Interviewer: This site on a PemK-like protein mixes acidic and basic side chains with exposed backbone and a few hydrophobic patches. How does a nanobody satisfy such close, dissimilar neighbours?

The target is: MEDYRGDGVVDYAPKPDGKPDTGEIVWTWVAFEDEPGQGKDRPVLLIGHDGPWLLGLMLTSKDHVQGSAVEPDSGRDYVDVGSGTWDAKQRPSEARVDRILRIDPEKIRREGSVLSAQEFQGVAEALRRRHGWR

The starting nanobody, numbered sequentially like the target, is: QVQLQESGGGLVQAGGSLRLSCAASGSIDSTSDLGWYRQAPGKEREFVATISRRRYTKYADSVKGRFTISRDNAKNTVYLQMNSLKPEDTAVYYCAVVRRDIDTGEPIPLYWGQGTQVTVSS

Structure prediction before any mutation:
């Protein structure tokens, strides 16, 4: 599934219904950008919808971002999401806002945590700034 | 401090059933996974089942179809219904709070109960 490139609307609507909802962190397969036939299970924050698809942002620890050899002008853009129980080590974490994933709800492998409305607000503001979303 | 207390273990004949319960007390994040592990004599503790806050479940292959995990989020209690028990299911069963490493996805049991013995006779 190709990454999302359209105009989007950020949505926060977690529900206790056993289905993946926006505001929830889930685990799903994410293709590598430079090798689309390869990928890895990654934690993804759900932030919106594109028809039948969910839209999401990859999460990682702040230590992992700083420890990777990310080039200064790579176009990658991260926003802090704080620390929480979505990570067993409760490390400060970030959401990657430049790459918006389209997620098949039926291929989500596991639920994680739900981001608070306050933590999500920071992500929503960053998405609007980065992509011109309303 | 989180404390986990298992109950419902005992002696049962092969083919029988038991239902384990685990009550959590103290400050537990209701979004954490809860799980069951077991340890037979002379063996390493092994995964049995987990259930998330929103009730996504996972089972070890050896128990799939025979065991059912469930949870009551209001009571912070997790259950394991064990049907069609076999002598190989004999073990101390431990309740656990489980979270994942955000970078690797590894499930990490963080807090353990004291364990409850299950003995299945032939």
């Amino acid at each position: 599934m190709e990454d999302y490139r359209g105009d989007g609307v950020v949505d926060y609507a977690p529900k206790p219904d056993g289905k993946p909802d926006t505001g929830e962190i889930v685990w799903t397969w994410v293709a590598f950008e430079d090798e689309p036939g390869q990928g890895k299970d990654r934690p993804v924050l759900l932030i919106g919808h594109d028809g039948p698809w969910l839209l999401g942002l990859m999460l990682t620890s702040k230590d992992h971002v700083q420890g990777s050899a990310v080039e200064p002008d790579s176009g990658r853009d991260y926003v802090d999401v704080g620390s929480g129980t979505w990570d067993a080590k409760q490390r400060p974490s970030e959401a990657r806002v430049d790459r918006i994933l389209r997620i098949d709800p039926e291929k989500i492998r596991r639920e994680g945590s739900v981001l608070s409305a306050q933590e999500f607000q920071g992500v929503a503001e960053a998405l609007r700034r980065r992509h011109g979303w309303r | 401090q989180v404390q986990l207390q298992e109950s419902g273990g005992g002696l049962v004949q092969a083919g029988g059933s038991l239902r384990l319960s685990c009550a959590a007390s103290g400050s537990i994040d209701s979004t954490s996974d809860l799980g069951w592990y077991r340890q037979a004599p002379g063996k390493e503790r092994e995964f049995v089942a987990t259930i998330s806050r929103r009730r996504y479940t996972k089972y070890a292959d050896s128990v799939k179809g025979r065991f059912t995990i469930s949870r009551d989020n209001a009571k912070n209690t997790v259950y394991l219904q064990m049907n069609s028990l076999k002598p190989e299911d004999t073990a101390v069963y431990y309740c656990a709070v489980v979270r994942r490493d955000i970078d690797t996805g590894e499930p990490i049991p963080l807090y353990w109960g004291q364990g409850t013995q299950v003995t299945v006779s032939s």

Designer: It has to match charge and shape locally. All the structures and binding outcomes I describe come from computation, and none from measurement.

Interviewer: Nanobody Ser30, in CDR1, has no stable contact. I need something at least as good as the start. Does Ser30→Arg clear that bar?

Designer: Yes, it is predicted to surpass it and becomes the current lead. Arginine rests against target Glu111, probably helped by its reach and opposite charge.

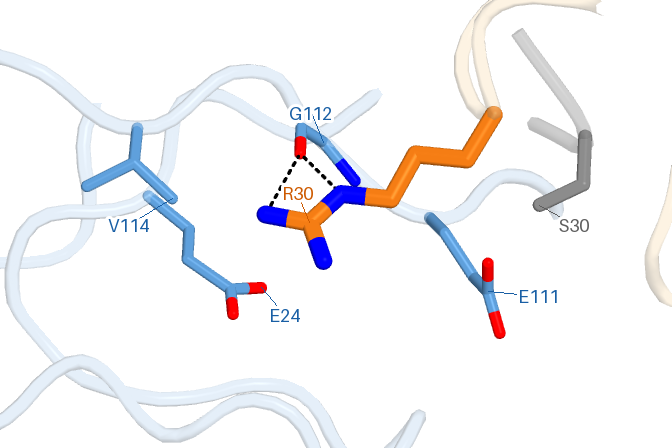
Ser30→Arg near target Glu24, Glu111, Gly112 and Val114, with the old binder overlaid on the new pose (old side chain gray, new orange, target blue). These views use one predicted model apiece and draw its polar contacts as dashes; the text follows the consensus of the predictions, so the two can differ.

Interviewer: Asp33 forms a salt bridge with target Arg110. Does Asp33→His favour binding or disfavour it?

Designer: The prediction favours it, so we keep it. Histidine packs against target Glu111 and hydrogen-bonds to it. Removing an acid near that glutamate may outweigh the lost bridge.

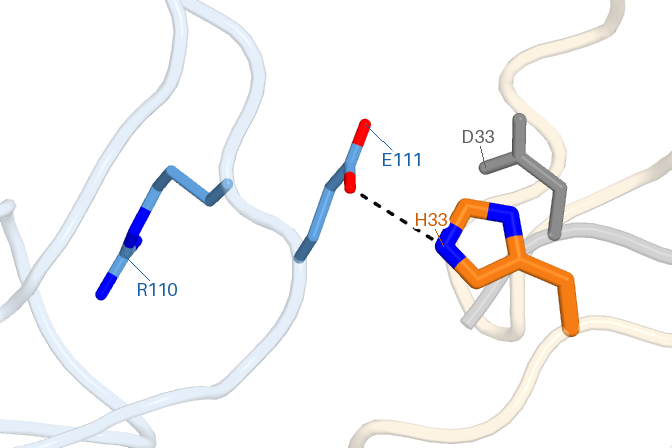
Asp33→His with target Arg110 and Glu111.

Interviewer: Leu110, in CDR3, grazes target Ala88. How would Leu110→Trp change engagement?

Designer: It greatly weakens predicted engagement. Tryptophan makes the same glancing contact, while nanobody Tyr56 loses a hydrogen bond to the target's Arg110 backbone. The contacts hardly explain so large a drop.

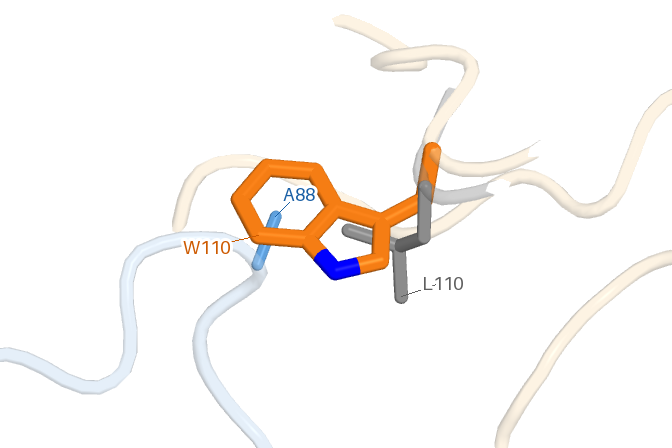
Leu110→Trp with target Ala88.

Interviewer: Arg54, in CDR2, hydrogen-bonds to the target's Pro16 backbone and lies against its like-charged Arg110. Before I order Arg54→Leu, does it hurt?

Designer: Yes, predicted binding suffers badly. Leucine still touches Arg110 but cannot make the hydrogen bond, suggesting that polar reach matters more than relieving repulsion.

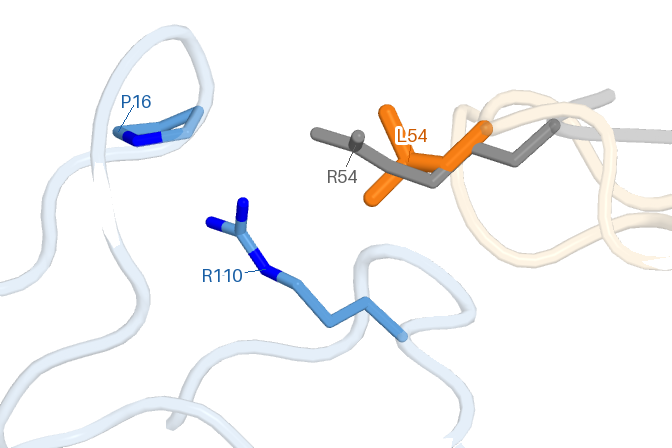
Arg54→Leu with target Pro16 and Arg110.

Interviewer: Thr31 touches target Thr85, Gly112 and Ser113, while nanobody Arg53 and Lys58 lack lasting partners. Does Thr31→Ser + Arg53→Ile + Lys58→Glu at least match the current lead?

Designer: Yes, it is predicted to do better and takes over. Ser31 hydrogen-bonds to target Thr85, the Ile53 backbone bonds to target Glu111, and Glu58 forms a salt bridge with target Arg110. Less positive charge near that arginine may help, but no single mutation can take the credit.

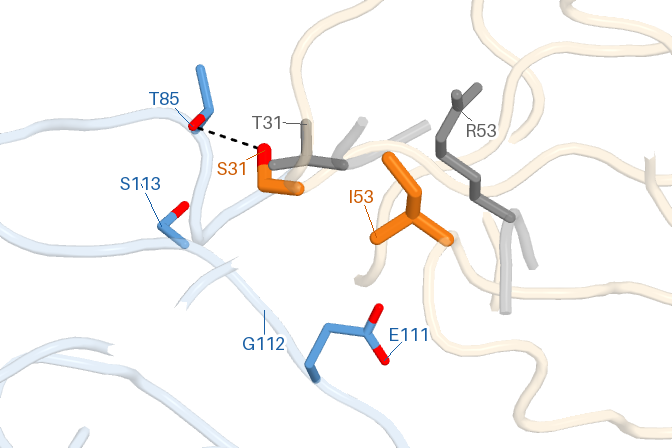
Thr31→Ser + Arg53→Ile with target Thr85, Glu111, Gly112 and Ser113.

Interviewer: Asp101, in CDR3, bridges to target Lys89 and Arg91 but sits near target Asp87. Is Asp101→Gln favourable or unfavourable?

Designer: Strongly unfavourable, by prediction. Glutamine touches Arg91 but loses both salt bridges, which apparently outweigh any repulsion from Asp87.

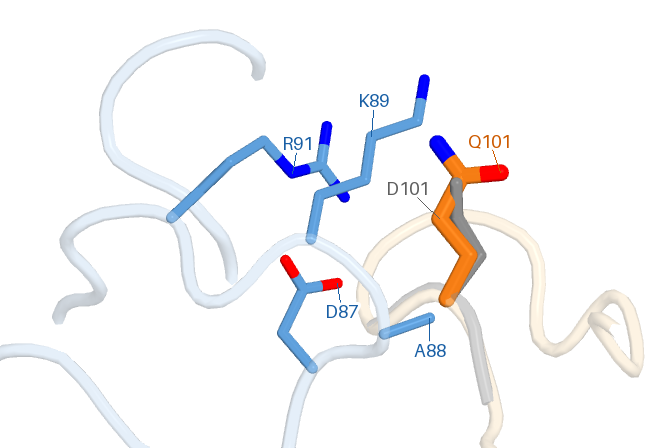
Asp101→Gln with target Asp87, Ala88, Lys89 and Arg91.

Interviewer: Ser52, in CDR2, hydrogen-bonds to target Glu111. What does Ser52→Leu do to engagement?

Designer: Modelled engagement weakens sharply. Leucine lies against the glutamate without bonding to it, probably a poor exchange beside a charged group.

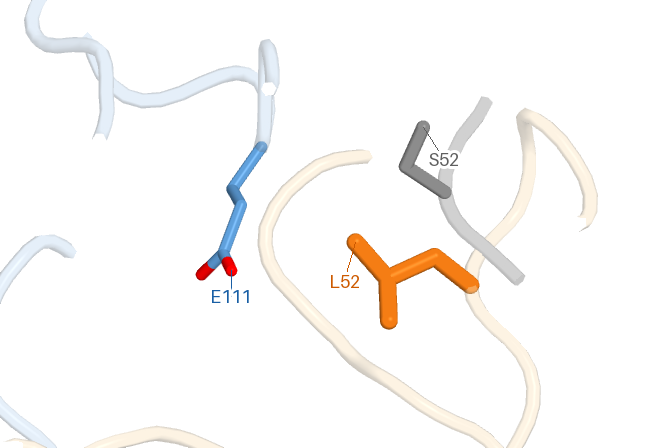
Ser52→Leu with target Glu111.

Interviewer: Tyr56, in CDR2, covers the target strand from Ile108 to Glu111. Asp103 bonds to target Arg42, Thr60, Ser61 and Arg91, and the nanobody's own Ile108 touches target Ala88. Would Tyr56→Arg + Asp103→Ser + Ile108→Lys hurt binding if I order it?

Designer: Yes, it is expected to suffer greatly. Arg56 keeps only Glu111, Ser103 keeps just a hydrogen bond to Arg91, and Lys108 still meets Ala88. Lost strand coverage and lost polar bonds could both contribute.

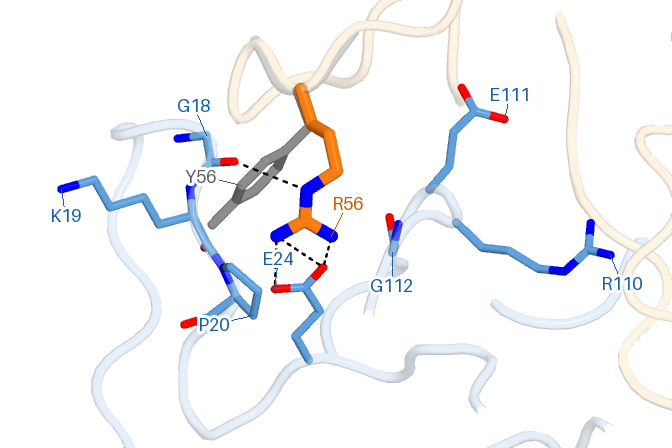
Tyr56→Arg, old binder overlaid on the new pose, with target Gly18, Lys19, Pro20, Glu24, Arg110, Glu111 and Gly112.

Interviewer: Ser31 and Ser52 bond to target Thr85 and Glu111 respectively. Arg54 now bonds to the target backbone at Lys15 and Gly18 and bridges to its Glu24. Does Ser31→Lys + Ser52→Leu + Arg54→Leu measure up to the current lead?

Designer: No, it falls far short in the prediction. Those bonds vanish, leaving Lys31 against target Gly112 and both leucines by target Arg110. Each leucine is also harmful alone, so the lysine's share is unclear.

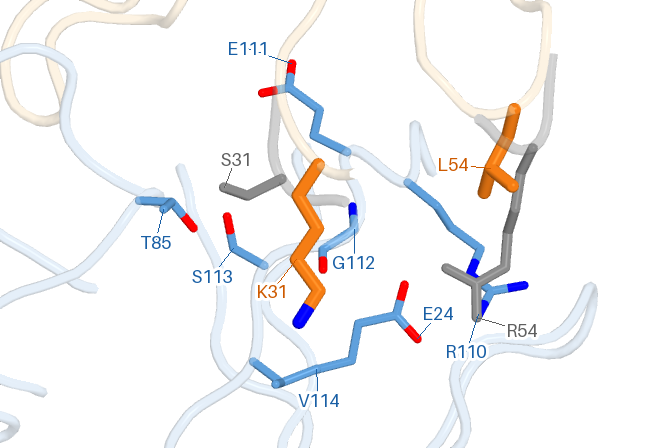
Arg54→Leu + Ser31→Lys with target Glu24, Thr85 and Arg110 through Val114.

Interviewer: Tyr56 covers its strand, Glu58 pairs with target Arg110, and Ile102 nestles among target Pro43, Leu59, Thr60, Ser61 and Asp87. Does Tyr56→Trp + Glu58→Tyr + Ile102→Met favour binding?

Designer: It heavily disfavours predicted binding. Met102 adds target Trp27, Trp86 and Ser93, but both aromatics reach only target Arg109. The CDR2 losses may dominate, and methionine's own effect is unknown.

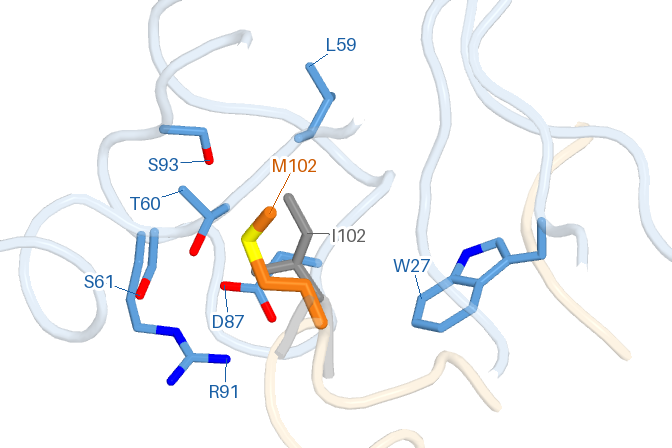
Ile102→Met with target Trp27, Leu59, Thr60, Ser61, Asp87, Arg91 and Ser93.

Interviewer: How would Tyr56→Phe alone, at that same strand, change engagement?

Designer: Computed engagement is much weaker. Phenylalanine retains only target Arg109. Since only the hydroxyl is missing, I infer that it helps seat the ring along the strand.

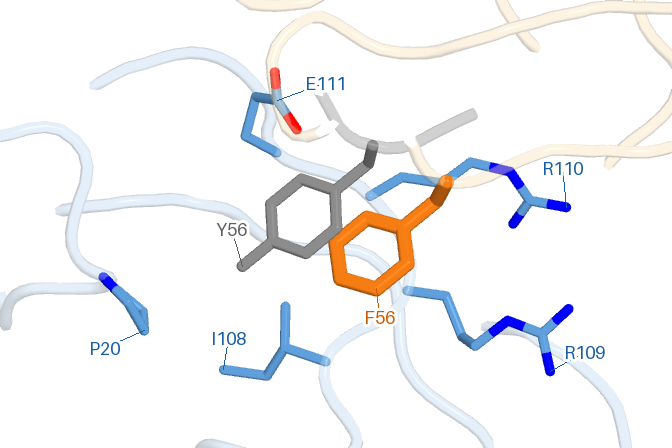
Tyr56→Phe with target Pro20 and Ile108 through Glu111.

Interviewer: His33 now leans on target Arg110 and bonds to the Glu111 backbone. Before His33→Arg goes on the order sheet, does it hurt?

Designer: Yes, predicted binding suffers. Arginine gains a salt bridge to Glu111, but nanobody Ser52 and Ile53 lose their bonds to it. The longer side chain may disrupt its neighbours.

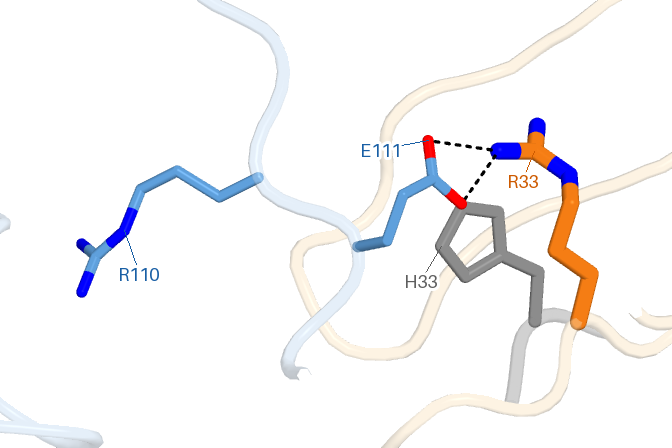
His33→Arg with target Arg110 and Glu111.

Interviewer: Asp29 hydrogen-bonds to target Thr85, Tyr56 lines the strand, and nanobody Ile108 meets target Ala88. Is Asp29→Tyr + Tyr56→Asn + Ile108→Val at least as good as the current lead?

Designer: No, it is predicted to be far worse. Valine keeps Ala88, but Tyr29 finds no stable partner and Asn56 only brushes target Arg109. Either loss could matter.

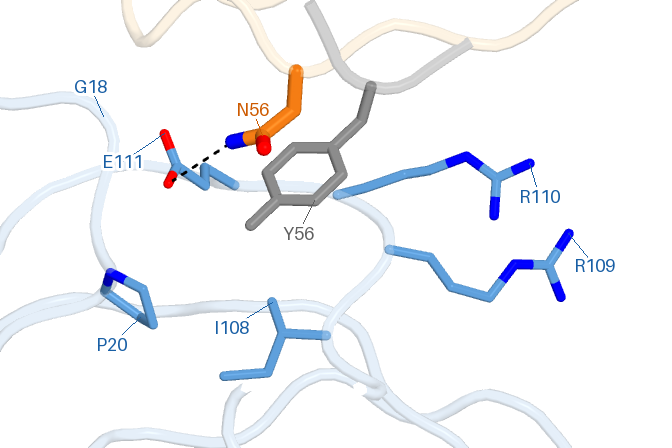
Tyr56→Asn with target Gly18, Pro20 and Ile108 through Glu111.

Interviewer: His33, Ser52 and Ile53 all hydrogen-bond to target Glu111. Does His33→Ser + Ser52→Gly + Ile53→Asn work for binding or against it?

Designer: Against it, the prediction says. Asn53 bonds to Glu111, and nanobody Arg30 and Arg54 bridge to it, but Ser33 and Gly52 disengage, probably being too small to reach.

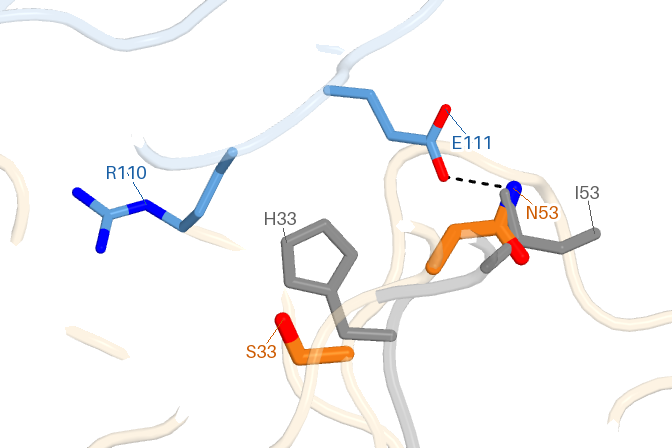
His33→Ser + Ile53→Asn with target Arg110 and Glu111.

Interviewer: Gly105, in CDR3, skims target Trp27. How does engagement respond to Gly105→Phe?

Designer: It drops steeply in the model, although the ring contacts target Trp27 and Lys40 through Pro43. Those gains don't explain the result. Perhaps the loop needs glycine's flexibility.

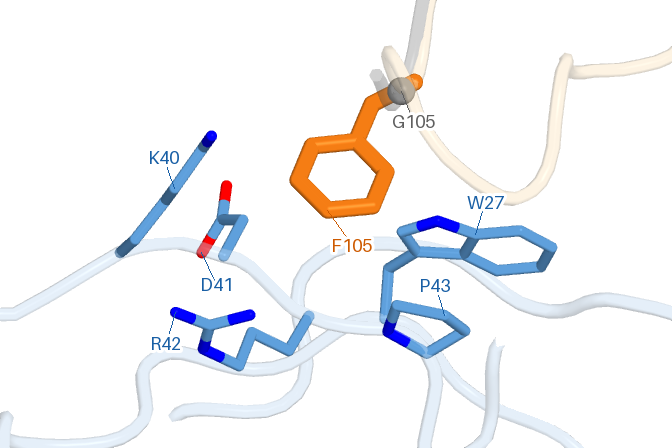
Gly105→Phe with target Trp27 and Lys40 through Pro43.

Interviewer: Ser31 bonds to target Thr85, Arg99 touches target Thr85 and Ala88, and Asp103 holds target Thr60, Ser61 and Arg91. Before I order Ser31→Asp + Arg99→Lys + Asp103→Ala, is there a cost?

Designer: Yes, a large one in predicted binding. Asp31 gains hydrogen bonds to target Trp86 and Ser113, and Lys99 bonds to the Thr85 backbone. Alanine, however, loses all of Asp103's side-chain bonds, a likely cause that this mutant cannot isolate.

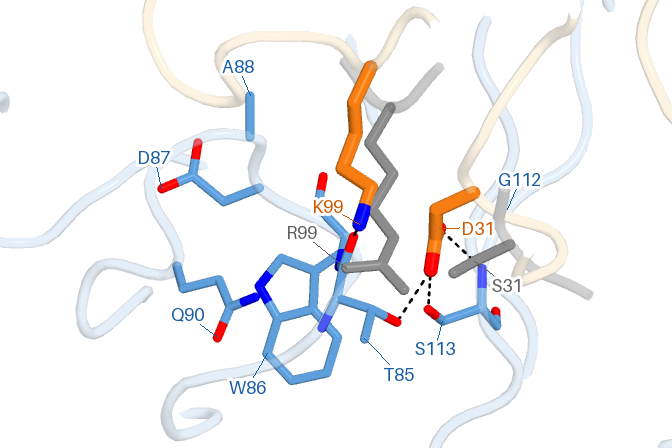
Ser31→Asp + Arg99→Lys with target Thr85 through Ala88, Gln90, Gly112 and Ser113.

Interviewer: Which design comes out best?

Designer: The mutant carrying Ser30→Arg + Thr31→Ser + Asp33→His + Arg53→Ile + Lys58→Glu. It is predicted to bind far better than the start, with a confidently modelled interface.

Its sequence is: QVQLQESGGGLVQAGGSLRLSCAASGSIDRSSHLGWYRQAPGKEREFVATISIRRYTEYADSVKGRFTISRDNAKNTVYLQMNSLKPEDTAVYYCAVVRRDIDTGEPIPLYWGQGTQVTVSS

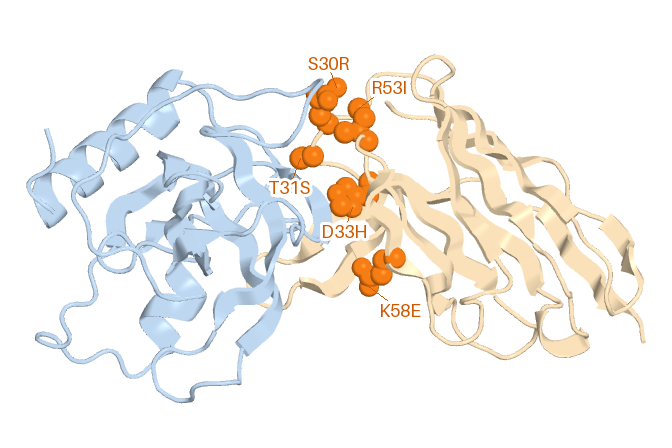
The final complex, target pale blue and nanobody pale orange, with side chains changed from the start as orange spheres.

Interviewer: What does this target want from a binder?

Designer: The predictions favour precise polar partners around target Arg110 and Glu111: histidine at nanobody position 33, serine at 52, and tyrosine, hydroxyl included, at 56. Nanobody Arg30 and Arg54 reach the backbone of the target loop around Pro16. Ser31, Ile53 and Glu58 are favoured as a group.

In CDR3, the predictions favour an acid at 101 facing target Lys89 and Arg91, and probably another at 103. Between them, Ile102 supplies hydrophobic packing. They argue against replacing the polar residues at 52 and 54 with leucine, and against bulky aromatics at nanobody positions 105 and 110. An extra contact or salt bridge does not ensure better predicted binding, especially when existing hydrogen bonds are lost along the way.